Interviewer: The target is the biotin carboxyl carrier protein subunit of acetyl-CoA carboxylase from a Deltaproteobacteria bacterium: MGADRHAWRGRNQAQRDRRRAADGRRRLSIEVEAQITGKVWKIETSPGDAVEEDDVLLIIESMKMEIPVEAPEAGRVSELRVAEGQSVEEGDVLVVLET

The starting design is an 83-residue minibinder: MSPERRSKIIRALQRARRLVEAGRDIDEVVEEMLRFLEEHGFTRSERRKIRRLLERNIRAADRFKDTEPQVEEMAELIERILQ

In silico complex, binder last:
Amino acid sequence: MGADRHAWRGRNQAQRDRRRAADGRRRLSIEVEAQITGKVWKIETSPGDAVEEDDVLLIIESMKMEIPVEAPEAGRVSELRVAEGQSVEEGDVLVVLET
Amino acid sequence: MSPERRSKIIRALQRARRLVEAGRDIDEVVEEMLRFLEEHGFTRSERRKIRRLLERNIRAADRFKDTEPQVEEMAELIERILQ
């Protein structure tokens, strides 16, 4: 019990110092872009959802093909920048993930 | 993408299409194609992206037998998603 109690103290100051130094290193958000021009066929996630690397976020339809747009790494969906049925162009930001 | 890698994708897609048209199980056809690509240097990450694309689009093509994406169009899409 005593060691567990003592291990919890003092963490706040060390965390603040590391956070200040790590801003340039820590990627807090990731913009997931369309790899091809098309139309948003179906959205598979909602704001607030936790996702893992490679989870499908939404589907783009192009040339009668369904193209999954996947999470490039684990995170939480913070924004959906598009809606089902919306036309998108290559490079458009579709989803913002917080990591 | 090198012409050799694109050629491998086209060959695999042509074979996969013929097997599906002949009634082979879609999961088996996809696995056979992915094994071929593994033997020809496609990475695990690349094969997983291809697998997902194929599974959705082979099943869609089966539903619309008279309206199929061309092998060349699918190969181009694969090139884009592997960039």

Where do they meet?

Designer: Binder helices 3 and 4 and their connecting loop cover target strands and loops. The target offers acidic residues, including Asp54, Glu66 and Glu70, beside hydrophobic ones such as Ile36, Met65 and Ile67. All structures and changes in binding here are computed, not measured. Each round is compared with the template, the best design so far.

Interviewer: Take R52Y, in helix 3. The arginine hydrogen-bonds to the target's Asp54 backbone, lies against Val56, Pro68 and Glu70, and forms a salt bridge with Glu70.

Designer: Predicted affinity decreases sharply, and no reliable pose emerges. Tyrosine probably cannot replace that combination of reach and positive charge.

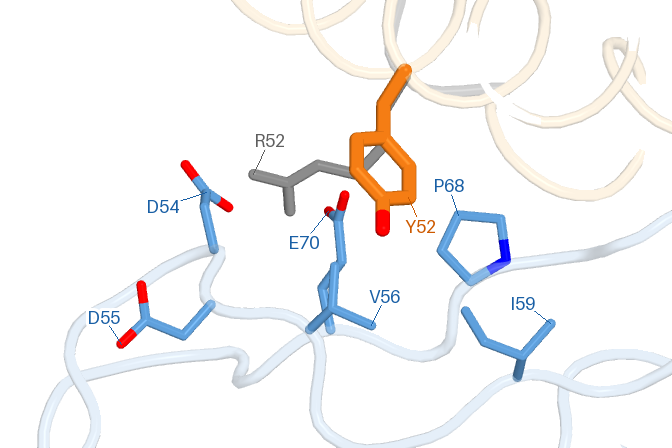
R52Y near target Asp54, Val56, Pro68 and Glu70, with the old side chain gray, the new orange and target residues blue. Only one of the repeated predictions is pictured each time, with dashes for its possible hydrogen bonds; the text follows the consensus of the predictions, so the two can differ.

Interviewer: What about I81V, in helix 4? The isoleucine only grazes the target's Gln35 and Ile67.

Designer: Predicted affinity holds steady, so the template stays. Valine makes a backbone hydrogen bond with Gln35, while binder Arg80 leaves target Ile36. A smaller hydrophobe seems tolerable.

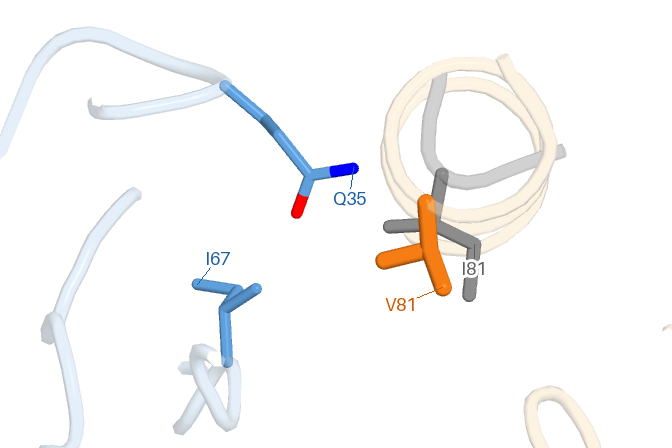
I81V beside target Gln35 and Ile67.

Interviewer: And R63K, in helix 3, where arginine just brushes the target's Glu66?

Designer: It performs about equally in silico and isn't kept. Lysine hydrogen-bonds to the target's Lys64 backbone and touches Met65. Keeping a long, positive side chain may suffice.

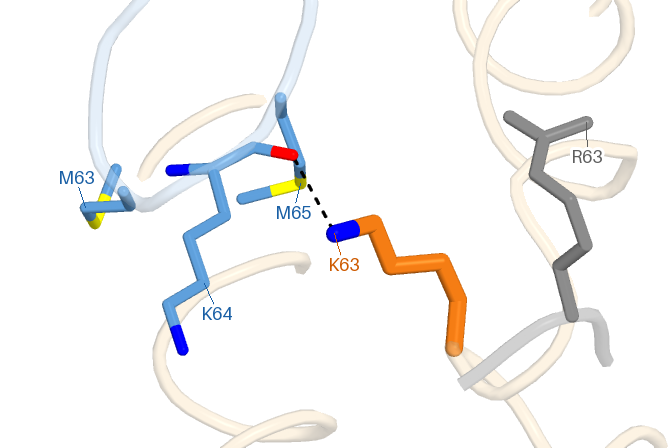
R63K with target Met63, Lys64 and Met65.

Interviewer: Back to Ile81 and its light touch on target Gln35 and Ile67: I81T?

Designer: That underperforms in silico, with no dependable pose. Threonine is about valine's size, so its polar hydroxyl is the likely problem.

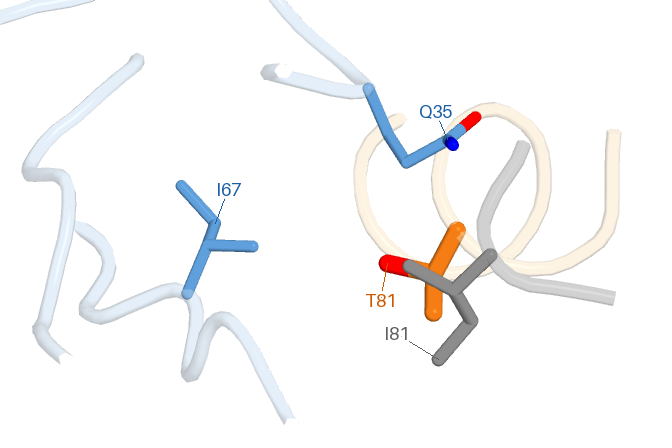
I81T beside target Gln35 and Ile67.

Interviewer: T67W changes a loop threonine resting on the target's Lys64.

Designer: Predicted affinity decreases, and the pose is uncertain. The large ring may not fit this loop.

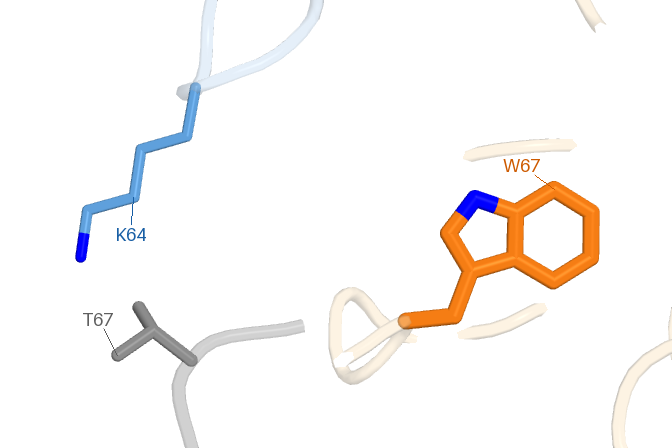
T67W beside target Lys64.

Interviewer: Q70S is also in the loop. This glutamine has no lasting target contact.

Designer: Predicted affinity increases greatly, making this the new template. Serine has no lasting contact either, but binder Leu53 now meets target Met65, and binder Arg56 and Ala60 pack against Glu66. The effect looks indirect, perhaps through loop shape.

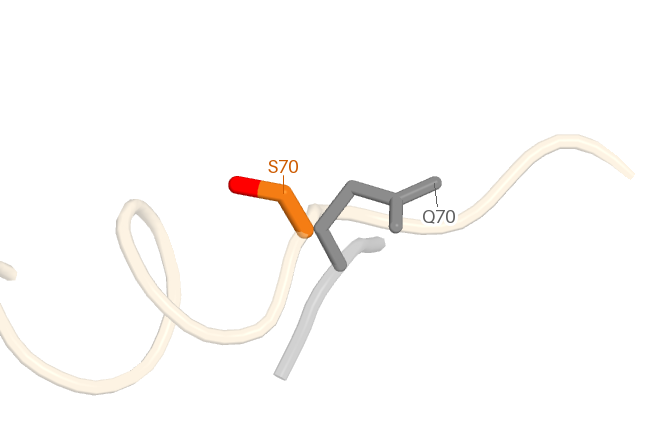
Q70S, with no target residue close enough to draw.

Interviewer: Next door is P69S. The proline sits against the target's Met65.

Designer: It underperforms badly in silico. Serine loses that contact, and binder Leu53, Ala60 and Phe64 lose contacts too, though Ile81 gains some. Proline probably both covers the methionine and stiffens the loop.

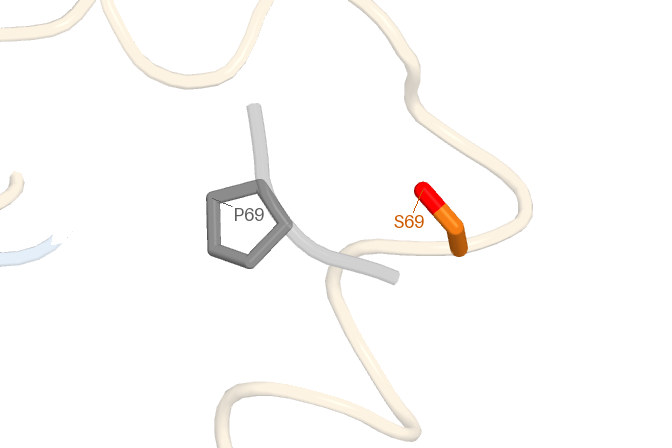
P69S, with no target residue within drawing range.

Interviewer: R80W, in helix 4? The arginine has a backbone hydrogen bond with target Gln35 and a salt bridge with Glu90.

Designer: There's a large decrease in predicted affinity. Tryptophan settles against target Ile36 and Met63, but that packing apparently cannot repay the lost polar links.

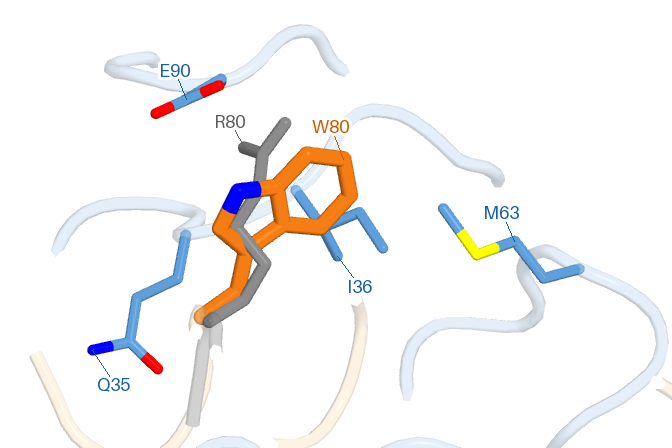
R80W among target Gln35, Ile36, Met63 and Glu90.

Interviewer: Now R56N, E76W and I81N together. Arg56, in helix 3, lies on target Ile59, Glu66 and Pro68, pairing with Glu66's charge. Glu76, in helix 4, touches Met63, and Ile81 skims Gln35 and Ile67.

Designer: The trio underperforms heavily in silico and gives no trustworthy pose. Two short, polar asparagines may leave hydrophobic surface uncovered, but no single swap can be blamed.

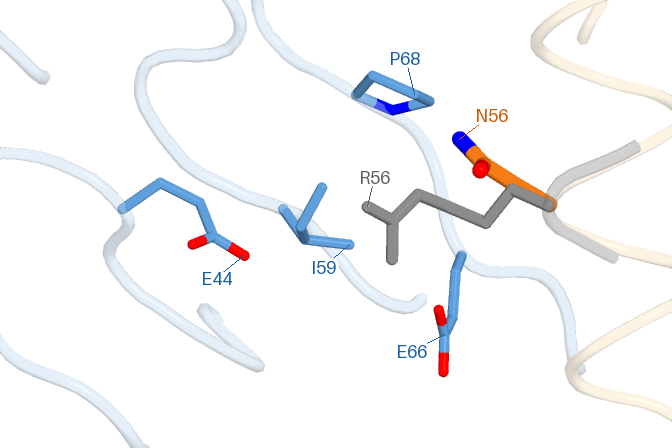
R56N with target Glu44, Ile59, Glu66 and Pro68.

Interviewer: A60S changes a helix 3 alanine lying against target Glu66.

Designer: Predicted affinity decreases. Serine keeps the contact, so the contacts don't explain it. Serine's weaker preference for helices might.

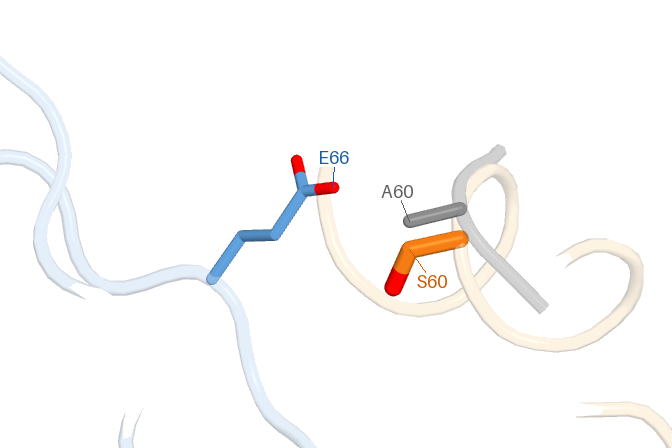
A60S beside target Glu66.

Interviewer: What about R56Y, E73A and E76F? Arg56 still has target Ile59, Pro68 and its Glu66 salt bridge, and both helix 4 glutamates touch Met63.

Designer: This outperforms the template in silico and replaces it. Tyr56 covers target Val56, Ile59 and Pro68, Phe76 covers Ile36 and Met63, and Ala73 grazes Met63 and Met65. The salt bridge goes, as does some packing by binder Leu53 and Asn57. Rings on hydrophobic patches and less negative charge near an acidic site could both help, but the credit is shared.

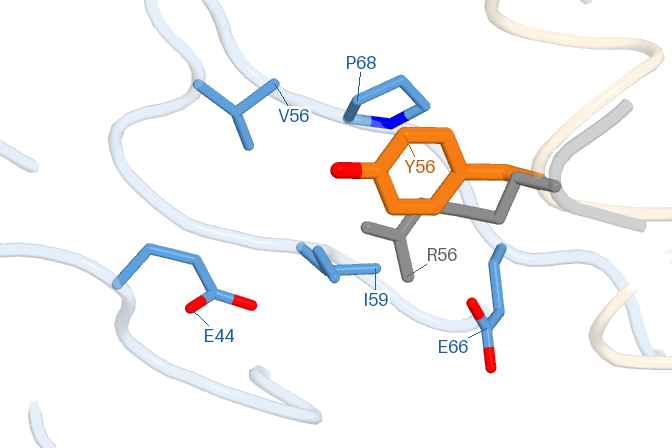
R56Y with target Glu44, Val56, Ile59, Glu66 and Pro68.

Interviewer: Then A60S, P69T and L77N. Ala60 touches target Glu66, Pro69 touches Met65, and Leu77, in helix 4, contacts Ile36, Met63, Met65 and Ile67.

Designer: Predicted affinity decreases steeply. Ser60 and Thr69 have no stable contacts, and Asn77 keeps only Met65 and Ile67. Binder Arg63 and Phe64 lose contacts, while a few appear elsewhere. Asparagine probably suits that greasy patch poorly, but serine at 60 and losing Pro69 each hurt alone earlier.

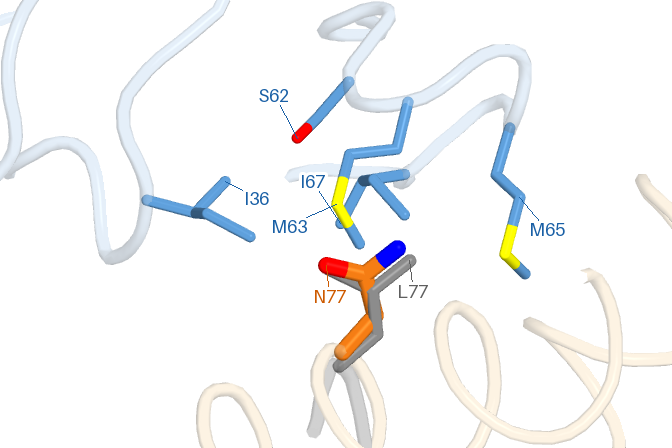
L77N among target Ile36, Ser62, Met63, Met65 and Ile67.

Interviewer: R48I, in helix 3? The arginine rests on target Asp54 and forms salt bridges with it and Glu70.

Designer: It underperforms by a wide margin in silico. Isoleucine makes no sustained contact, presumably being too short and uncharged for those carboxylates.

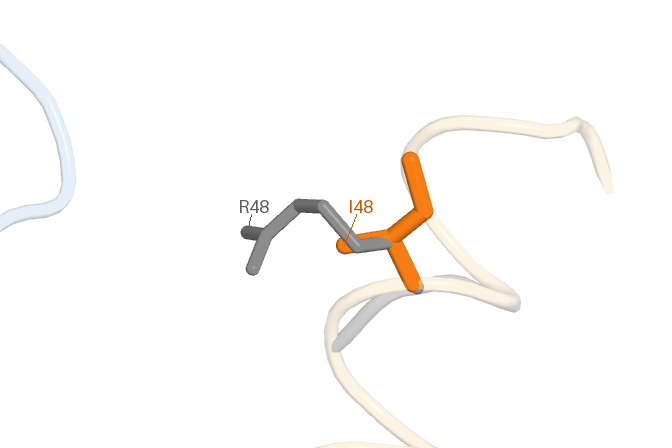
R48I, with no target residue near enough to show.

Interviewer: Consider K49H, A73P and I81P. All three old residues touch the target lightly: Lys49, in helix 3, at Glu70, Ala73 at Met63 and Met65, and Ile81 at Gln35 and Ile67.

Designer: A large decrease in predicted affinity follows, without a credible pose. Two prolines could disrupt helix 4, though the histidine may contribute.

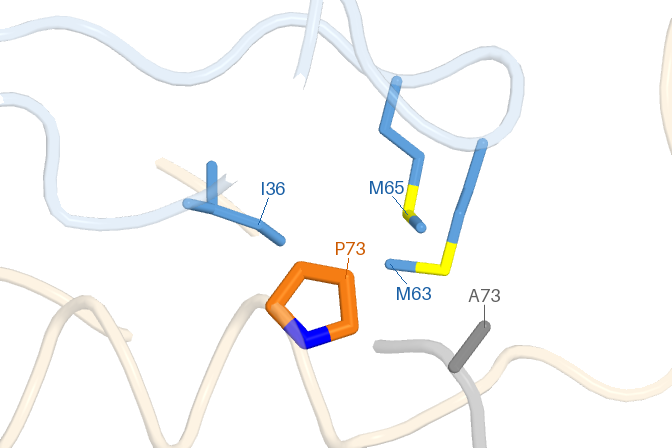
A73P near target Ile36, Met63 and Met65.

Interviewer: L53F changes a helix 3 leucine that lies on target Ile67.

Designer: Predicted affinity increases, and this becomes the template. Phenylalanine only brushes target Met65, Glu66 and Ile67. However, binder Lys49 now forms a salt bridge with Glu70, Asn57 packs against Glu66, and Ile81 against Ile67. The ring may help seat both helices.

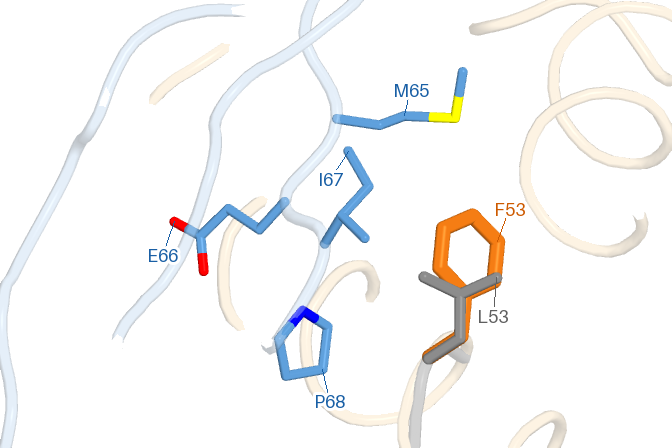
L53F with target Met65, Glu66, Ile67 and Pro68.

Interviewer: R18E reverses a charge in helix 1, where the arginine has no regular target contact.

Designer: Predicted affinity is essentially unchanged, and the template stands. Glutamate makes no regular contact either, so the position likely lies outside the interface.

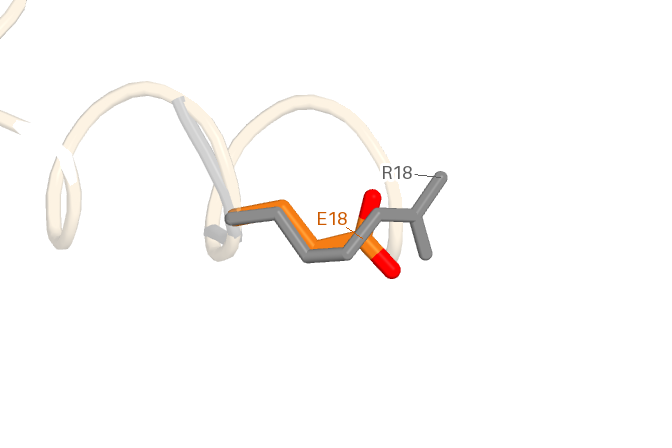
R18E, with no target residue close enough to appear.

Interviewer: Y56I? The tyrosine currently covers target Ile59 and Pro68.

Designer: The two are about level in silico, so tyrosine stays. Isoleucine touches target Glu66 and Pro68, and binder Arg80 loses its hydrogen bond with Gln35. An aromatic ring appears unnecessary here.

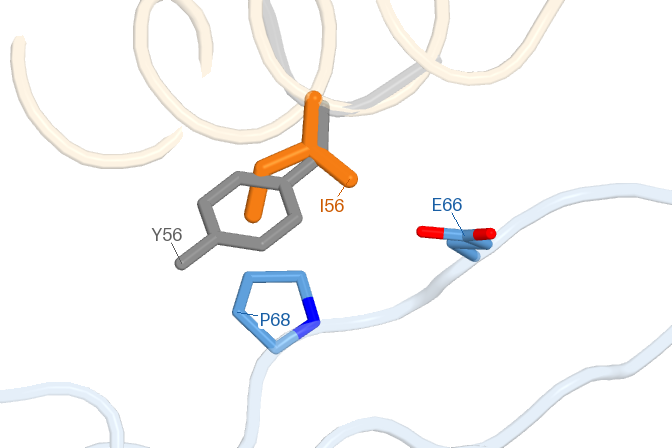
Y56I beside target Glu66 and Pro68.

Interviewer: And R63I? By now the arginine lies against target Trp41 and forms salt bridges with Glu61 and Glu66.

Designer: Predicted affinity decreases. Isoleucine loses those contacts, and binder Ala60 and Phe64 shed some, though Phe53 gains Met65. Since lysine was tolerated on an earlier template, length and positive charge seem to matter.

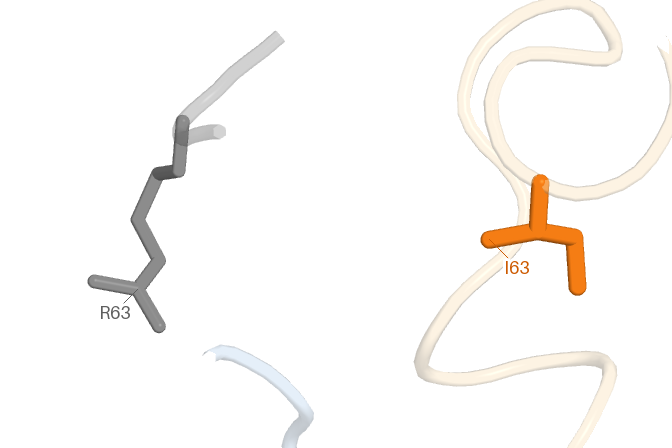
R63I, with no target residue in drawing range.

Interviewer: What does Y56W do, replacing the tyrosine on target Ile59 and Pro68?

Designer: It underperforms in silico. Tryptophan keeps both contacts, adds target Val56 and Glu66, and hydrogen-bonds to Glu66. Binder Phe64 and Ala73 gain contacts too, but Lys49 loses its salt bridge with Glu70. The extra bulk may shift the helix.

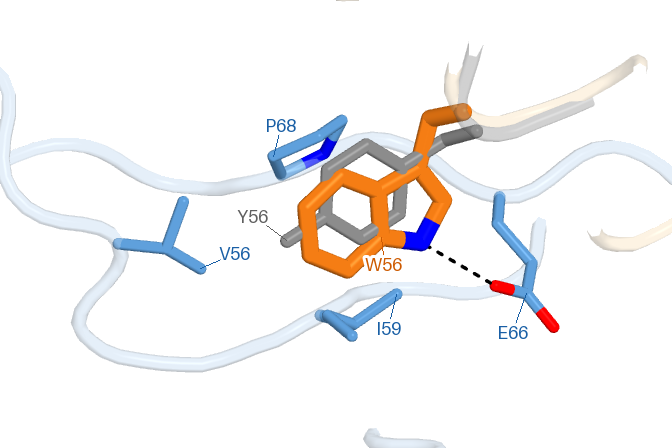
Y56W with target Val56, Ile59, Glu66 and Pro68.

Interviewer: Which design is best overall?

Designer: The one carrying L53F, R56Y, Q70S, E73A and E76F. It far outperforms the start in silico, with a confidently predicted interface: MSPERRSKIIRALQRARRLVEAGRDIDEVVEEMLRFLEEHGFTRSERRKIRRFLEYNIRAADRFKDTEPSVEAMAFLIERILQ

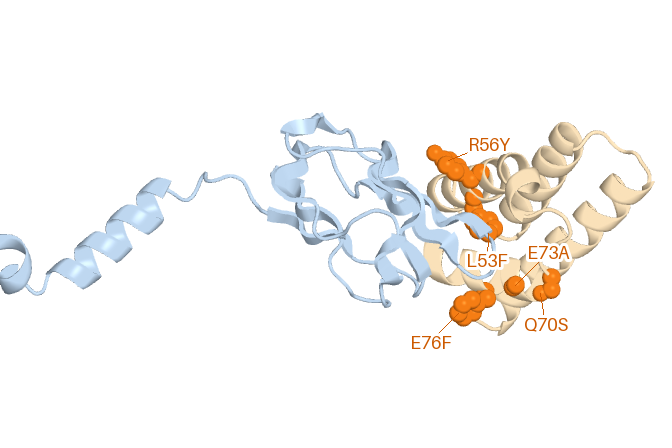
The final complex, target pale blue and binder pale orange, with changed side chains as orange spheres.

Interviewer: So what does this target want from a binder?

Designer: The predictions favor long, positive side chains facing its acidic residues: binder Arg48 and Arg52 at Asp54 and Glu70, supported by Lys49, then Arg63 at Glu61 and Glu66, and Arg80 at Glu90. Between them, they favor hydrophobic cover, with binder Pro69, Met74, Phe76 and Leu77 over the patch formed by target Ile36, Met63, Met65 and Ile67. On the binder they also favor phenylalanine at 53, tyrosine or isoleucine at 56, alanine at 60, serine at 70, and isoleucine or valine at 81.

They argue against trading those arginines for uncharged residues, tryptophan at 56 or 67, and small polar residues at 60, 69 or 81. Prolines in helix 4 and asparagine at 77 are suspect too, though they appear only alongside other swaps.